User: My target is a methylase from Halobacteria involved in ubiquinone/menaquinone biosynthesis, and my binder is a nanobody.

Target: MAEITAAEAYDRWFDNNKPLFDSEAQAIEAQLPETWTEGVEIGCGTGKFSERLGISRGVEPSEPMAQLAEDRGISVEQGTAEDLPLPADAVDLAALLGVVGYVADLADVFSELARVVSPGGHAVVAFLQADGAFADLYDTAANNGGYPDTLEWGDPYPLEMAKKATWRDVETVLSGLRAVGFTDMTTTQTLTQPIAEAIHTTEAPSTGHDEGSWIVVRAVRE

Starting nanobody: QLQLVESGGGLVQAGGSLRLSCTASGFTYYMGWFRQGPGKEREFVASIDGDGSSIYYADSVKGRFTISRDNAKNTLYLQMNSLKSEDTAVYYCAADEDGFFFSPYAAQAYDYWGKGTRVTVSS

Predicted structure:
């Protein structure tokens, strides 16, 4: 029964998991430059992060996701992270938020970031790191076909999405960005608390990447 | 459960042409072709969205292969021209039913897969 689409259920998931969403958004916000002229979210999905963070342009390959993002006022171009519908040096901020686990080849994606971000501009890359508590939970749930009942998670992350992810470690992301010409990299982290607490309580970000499941890298295009 | 059935594979001489088909048992958003050559990992070939307006090709096949779809027949096509020995592979049809679609290039983005059809290009 298709009373709501998969894209609508995914969009609603953020509303039903506001402590997680707020924790993740605050960590991204801490790494955004103070101002930008042309910002884009690559793989913007339904536009939840863009709306919260004030990013007005998006690139999204999923037509149903892009429609929801447009309905919330995001100017979306259909396209992929591996082949952006943007010219070289087109933006001074490119945000890749929750996409790292879902792309085929990070090197191709990071090459596109380096191409479209003007010199002196920023890339902000946010992701669940491999071997972190949430990545491990999602892999286990995907393999088991469900989440533990004891977790008391009213609206868990959709299994269909968990099954599609390949989680990557922080060093892979850092070295990939460096290889294409990004420098001055800093990290913030959140979701350092036990999962049962993290799903119900917003956590402020901290510097580094050694404890948290959610990692945000800020990098400058040379 | 969506079913995908490929056809049209075979033996062809280098420089020749072949047309692959894939019939889906229901509605799809993105459909694509992947291939796996001997001793290689599965690789992306081409992808097309639900209304045919977004089309992506691997660099190795651009200009030689054409992906298309006929939604009235739920059928995906791959026209392969100017075939080379390195095109030898099992070709797989893939489809996304749900709209949870992150990248046309990523095999994990596709929910359903056919069993494949073999293409052999002889020199």

What is the site like?

Model: It is mostly helices and loops, with nonpolar target residues such as Pro61, Met65 and Met161 among acidic ones and Lys164. Numbering is sequential along each chain, not by an antibody scheme. Structures and effects alike come from computed predictions, not measurements. Each step is compared with the parent, the best design so far.

User: Binder Asp51 sits near the like-charged target Glu63. After Asp51→Ser, how well does the nanobody bind?

Model: It is predicted to bind about as well, so the parent stays. Serine hydrogen-bonds to Glu63, but binder Asp98 now approaches target Glu160, perhaps trading one repulsion for another.

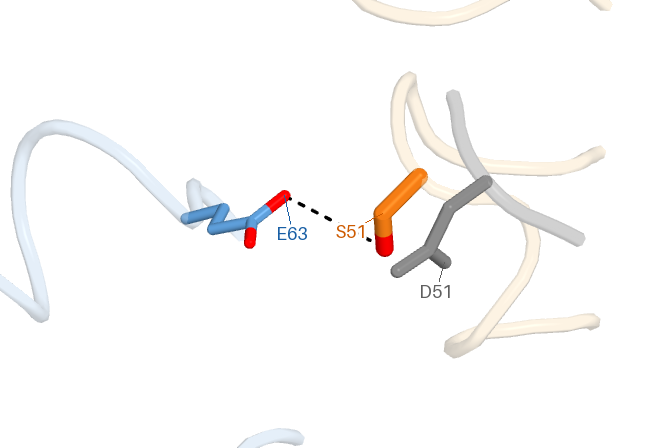
Asp51→Ser beside target Glu63, with the old side chain gray, the new one orange and target residues blue. Here and below, any dashes link polar atoms that lie close in one sampled model; only those that persist from model to model count as bonds in the text.

User: Binder Tyr105 rests against target Thr80 and Glu82. Would Tyr105→Gly hurt binding?

Model: No real effect is predicted, and the parent stays. Glycine only grazes target Ala104. Other contacts shift, and new packing by binder Tyr56 and Pro104 may offset the losses.

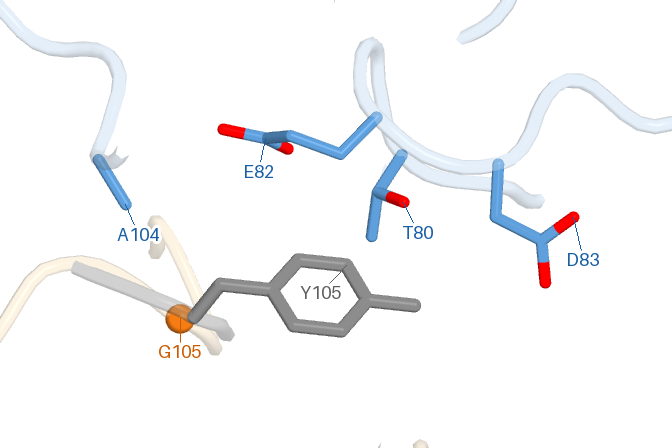
Tyr105→Gly with target Thr80, Glu82, Asp83 and Ala104.

User: Binder Tyr30 lies against target Pro61, hydrogen-bonding to its backbone and to target Gln78. How would Tyr30→Ile change the interaction?

Model: It is predicted to strengthen it, making this the parent. Isoleucine has no lasting target contact, but binder Phe101 now meets Pro61, so the smaller side chain may make room for it.

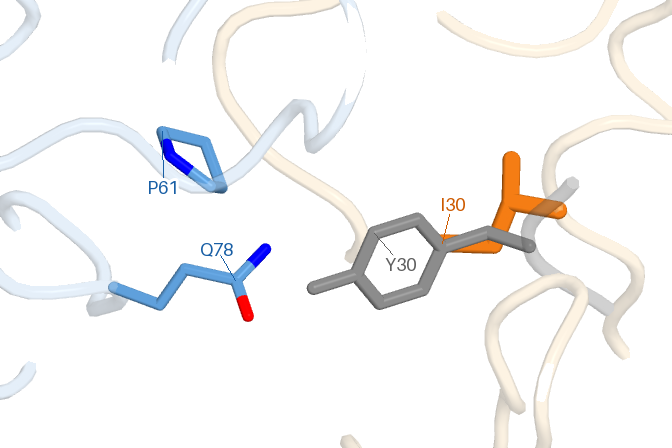
Tyr30→Ile with target Pro61 and Gln78.

User: Binder Asp98 brushes target Ala6, Ala7 and Glu160. Would swapping the parent for the Asp98→Glu variant improve our hit?

Model: No, it is a predicted setback, so aspartate stays. Glutamate leans on Ala6, while binder Asp111 comes near Glu160. The longer side chain may shift the loop and bring like charges together.

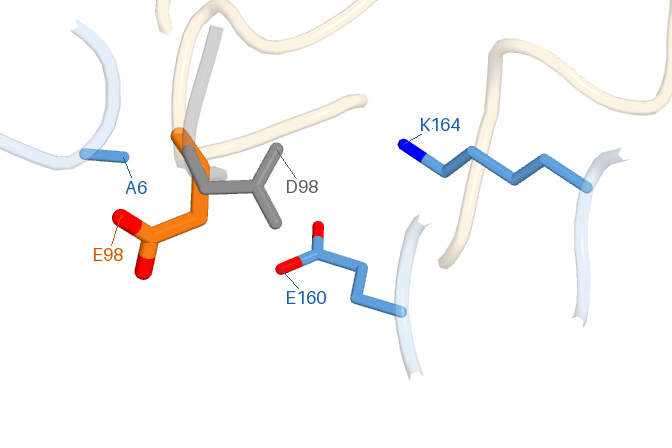
Asp98→Glu with target Ala6, Glu160 and Lys164.

User: Binder Gln108 touches target Lys164 and hydrogen-bonds to target Thr166. How well does the Gln108→Trp variant bind?

Model: Far less well, by prediction, so it is dropped. No reliable bound arrangement emerges; the large ring may not fit this polar spot.

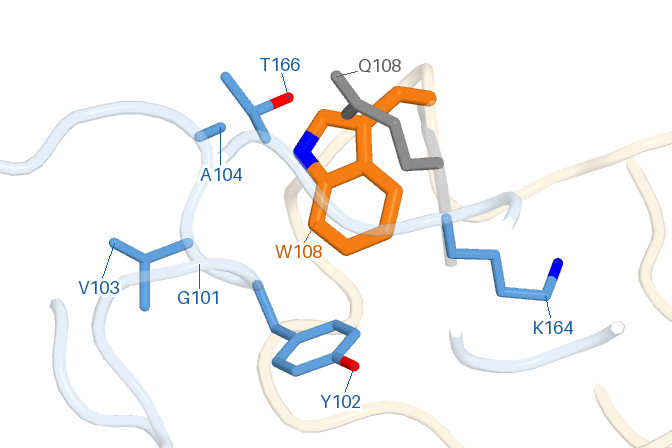
Gln108→Trp with target Tyr102, Val103, Lys164 and Thr166.

User: Binder Phe100 contacts target Ala6, Tyr10, Met65, Glu160, Met161 and Lys164, with a backbone hydrogen bond to that lysine. Would Phe100→Leu hurt?

Model: No, it is expected to help, and it joins the parent. Leucine keeps the backbone bond and the packing against Ala6, Tyr10 and Met161. A smaller hydrophobic side chain probably fits this pocket more comfortably.

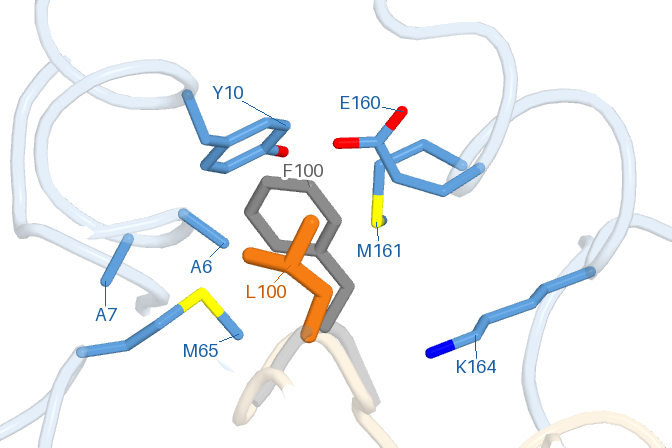
Phe100→Leu with target Ala6, Tyr10, Met65, Met161 and Lys164.

User: Binder Tyr56 sits against target Thr80, and binder Ser103 hydrogen-bonds to target Glu82. How would Tyr56→Gly + Ser103→Gly change the interaction?

Model: It would weaken it greatly, as modelled, so the parent stays. Gly56 has no persistent contact, and Gly103 just skims target Tyr102. The hydrogen bond from binder Ser54 to target Gln78 goes, as does a salt bridge from binder Asp98 to target Lys164. Lost contacts and added flexibility may both matter, but neither mutation can be blamed alone.

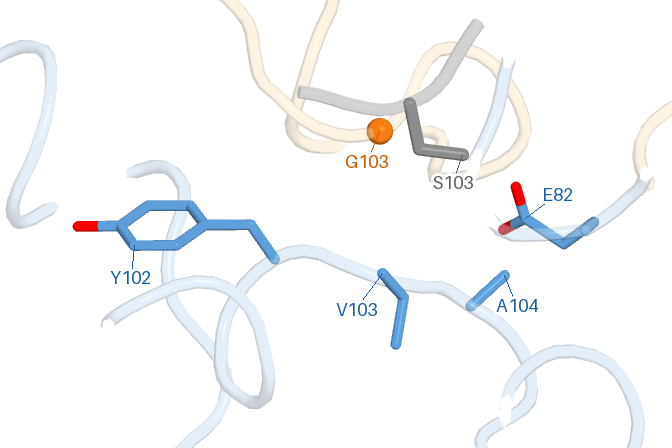
Ser103→Gly with target Glu82, Tyr102, Val103 and Ala104.

User: Binder Asp51 still faces target Glu63, and binder Asp111 forms a salt bridge with target Lys164. Would moving to Asp51→Ser + Asp111→Gly improve our hit?

Model: Yes, it is a predicted improvement, and both carry forward. Ser51 hardly reaches Glu63, and Gly111 makes no consistent contact, but binder Tyr56, Leu100 and Phe102 gain contacts with target Gln78, Met65 and Glu60, respectively. Less negative charge may suit this acidic site. Asp51→Ser alone is neutral on the starting design, but no step isolates Asp111→Gly, so the pair shares the credit.

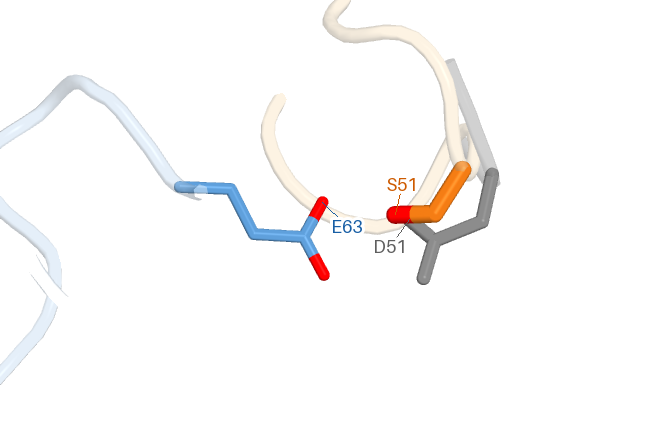
Asp51→Ser with target Glu63.

User: Binder Phe101 covers target Pro61 and Ser62. After Phe101→Pro, how well does the nanobody bind?

Model: Predicted binding is much weaker, so phenylalanine stays. Proline instead meets target Tyr102, Met161 and Lys164, and binder Gly99 loses its backbone hydrogen bond to Ser62. Proline's constrained backbone probably reshapes the loop.

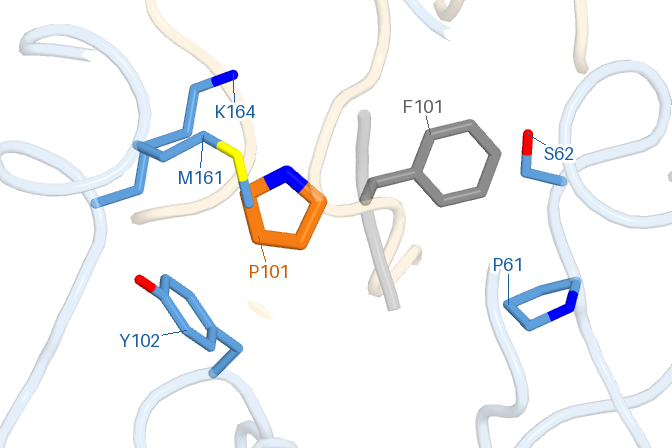
Phe101→Pro with target Pro61, Ser62, Tyr102, Met161 and Lys164.

User: Binder Leu100 now nestles among target Ala6, Ala7, Tyr10, Met65, Glu160 and Met161. Would Leu100→Phe hurt in this parent?

Model: Yes, it is predicted to hurt badly, so leucine stays. The ring occupies much the same pocket, but binder Phe102 loses target Gly43 and Gly45, and binder Tyr56 loses target Gln78. The extra bulk may keep the rest from seating closely.

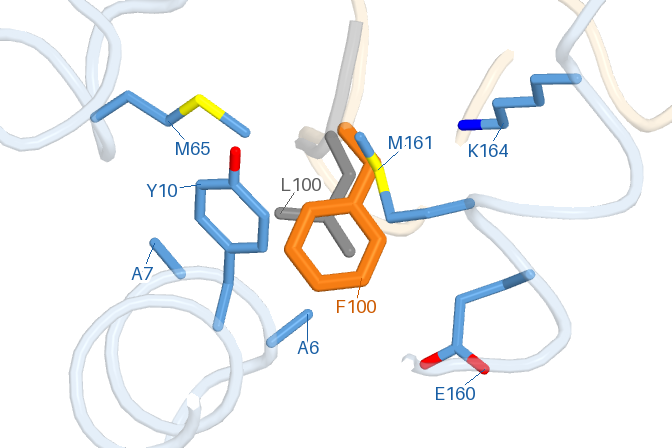
Leu100→Phe with target Ala6, Tyr10, Met65, Met161 and Lys164.

User: In that same pocket, how would Leu100→Lys change the interaction?

Model: It is expected to weaken it sharply, and the parent stays. The nanobody cannot be placed with confidence, plausibly because burying a charge among mostly nonpolar residues is costly.

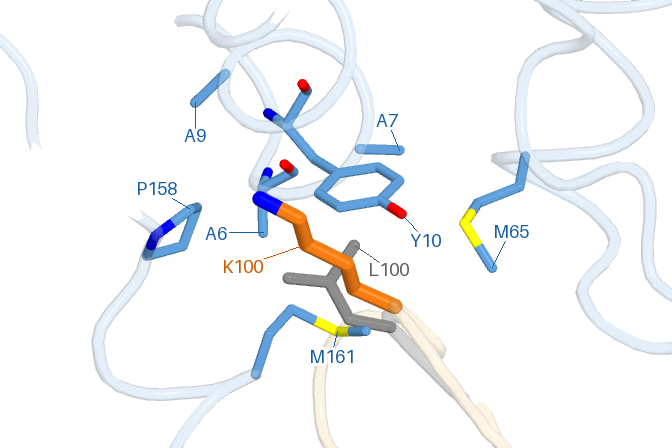
Leu100→Lys laid onto the parent's pose, with target Ala6, Tyr10, Met65, Pro158 and Met161.

User: Binder Asp98 currently forms a salt bridge with target Lys164. Would the Asp98→Asn variant improve our hit?

Model: No, it is a lateral change in the prediction, so the parent stays. Asparagine touches target Ala6 and hydrogen-bonds to target Glu160, perhaps compensating for the bridge. Alongside the glutamate step, this suggests that length matters more here than charge.

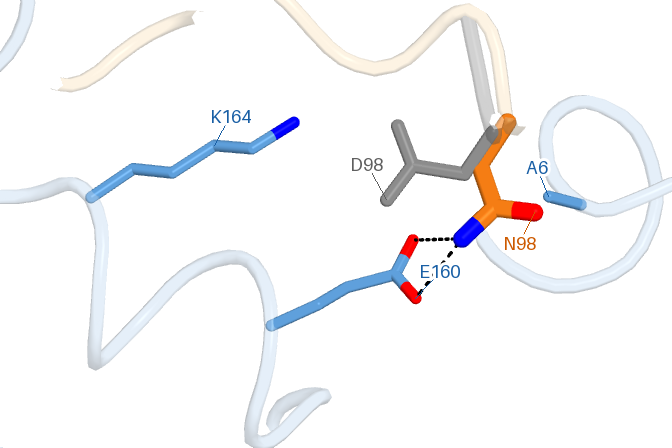
Asp98→Asn with target Ala6, Glu160 and Lys164.

User: Binder Gln108 still contacts target Lys164 and Thr166. After Gln108→Tyr, how well does the nanobody bind?

Model: Far less well, as computed, so glutamine stays. Tyrosine touches Lys164 but lacks the hydrogen bond to Thr166, and binder Tyr56 and Phe102 lose contacts. As with tryptophan, a ring seems a poor substitute for a slim polar side chain.

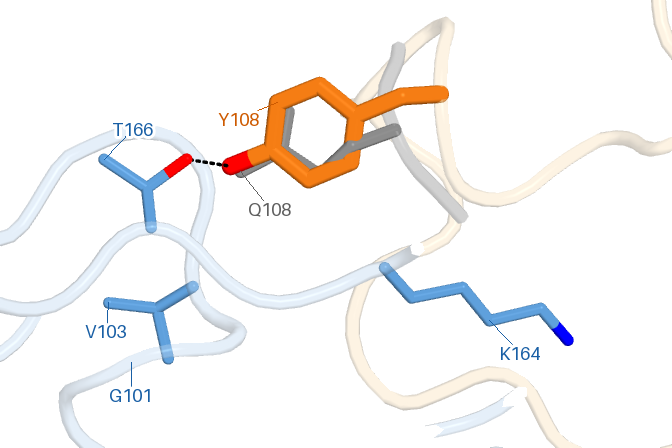
Gln108→Tyr with target Gly101, Val103, Lys164 and Thr166.

User: Binder Asp96 also forms a salt bridge with target Lys164. Would Asp96→Phe hurt?

Model: Yes, a severe loss is predicted, and aspartate stays. There is no dependable complex to inspect, but replacing the lysine's charged partner with a bulky nonpolar ring is a plausible cause.

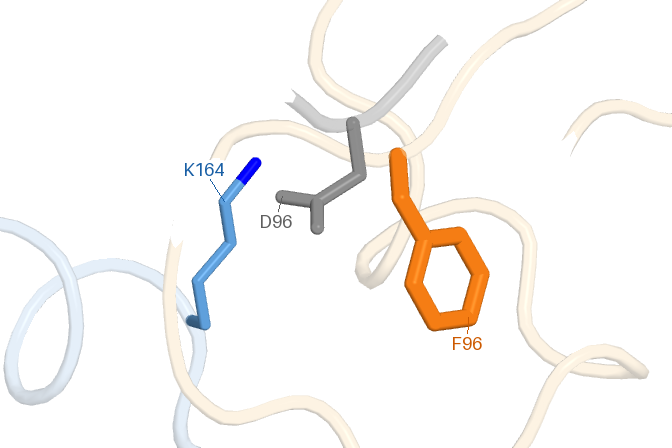
Asp96→Phe with target Lys164.

User: Binder Asp98 pairs with target Lys164, and binder Gly99 makes a backbone hydrogen bond to target Ser62. How would Asp98→Thr + Gly99→Asn change the interaction?

Model: It is predicted to weaken it greatly, so neither is kept. Thr98 hydrogen-bonds to Lys164, and Asn99 keeps the Ser62 bond while reaching target Ala7 and Pro64. However, binder Phe102 loses target Gly45 and Glu60. The loop may need glycine's small size and flexibility, though this step cannot separate the two mutations.

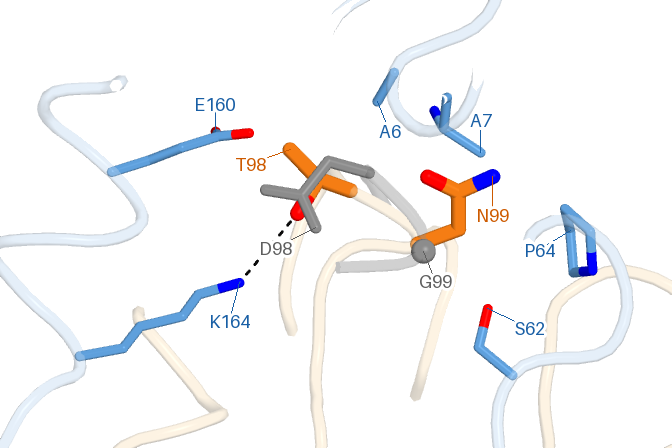
Asp98→Thr + Gly99→Asn with target Ala7, Ser62, Pro64 and Lys164.

User: Which design ranks highest overall?

Model: The one carrying Tyr30→Ile + Asp51→Ser + Phe100→Leu + Asp111→Gly. It is predicted to bind far better than the start, with a confidently modelled interface.

Final nanobody: QLQLVESGGGLVQAGGSLRLSCTASGFTYIMGWFRQGPGKEREFVASIDGSGSSIYYADSVKGRFTISRDNAKNTLYLQMNSLKSEDTAVYYCAADEDGLFFSPYAAQAYGYWGKGTRVTVSS

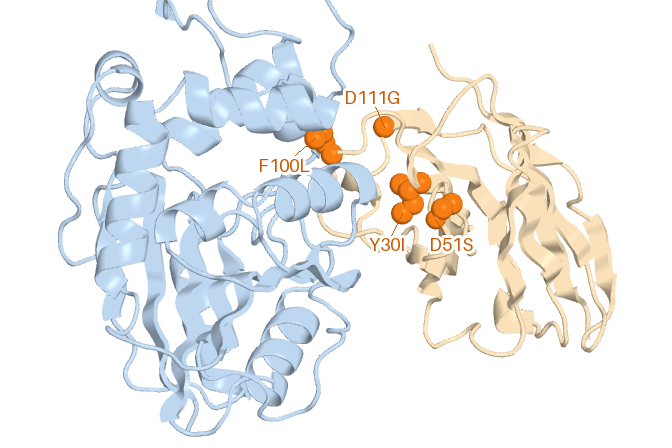
The final complex, with the target pale blue, the binder pale orange and side chains that differ from the start as orange spheres.

User: What does this target want from a binder?

Model: The predictions favor a closely fitted hydrophobic loop: binder Leu100 among target Ala6, Tyr10, Met65 and Met161, binder Phe101 on target Pro61, and binder Phe102 reaching target Gly45 and Glu60. Around it, they favor binder Asp96 paired with target Lys164, a slim polar Gln108 bonding to target Thr166, and a short aspartate or asparagine at binder position 98. Paired mutations also support keeping binder Tyr56, Gly99 and Ser103, and leaving positions 51 and 111 small and uncharged.

In the binder, they disfavor phenylalanine or lysine at 100, proline at 101, and aromatic rings at 96 or 108. They also prefer isoleucine to tyrosine at 30, which suggests that giving up a direct contact can pay when it lets another residue settle against the target.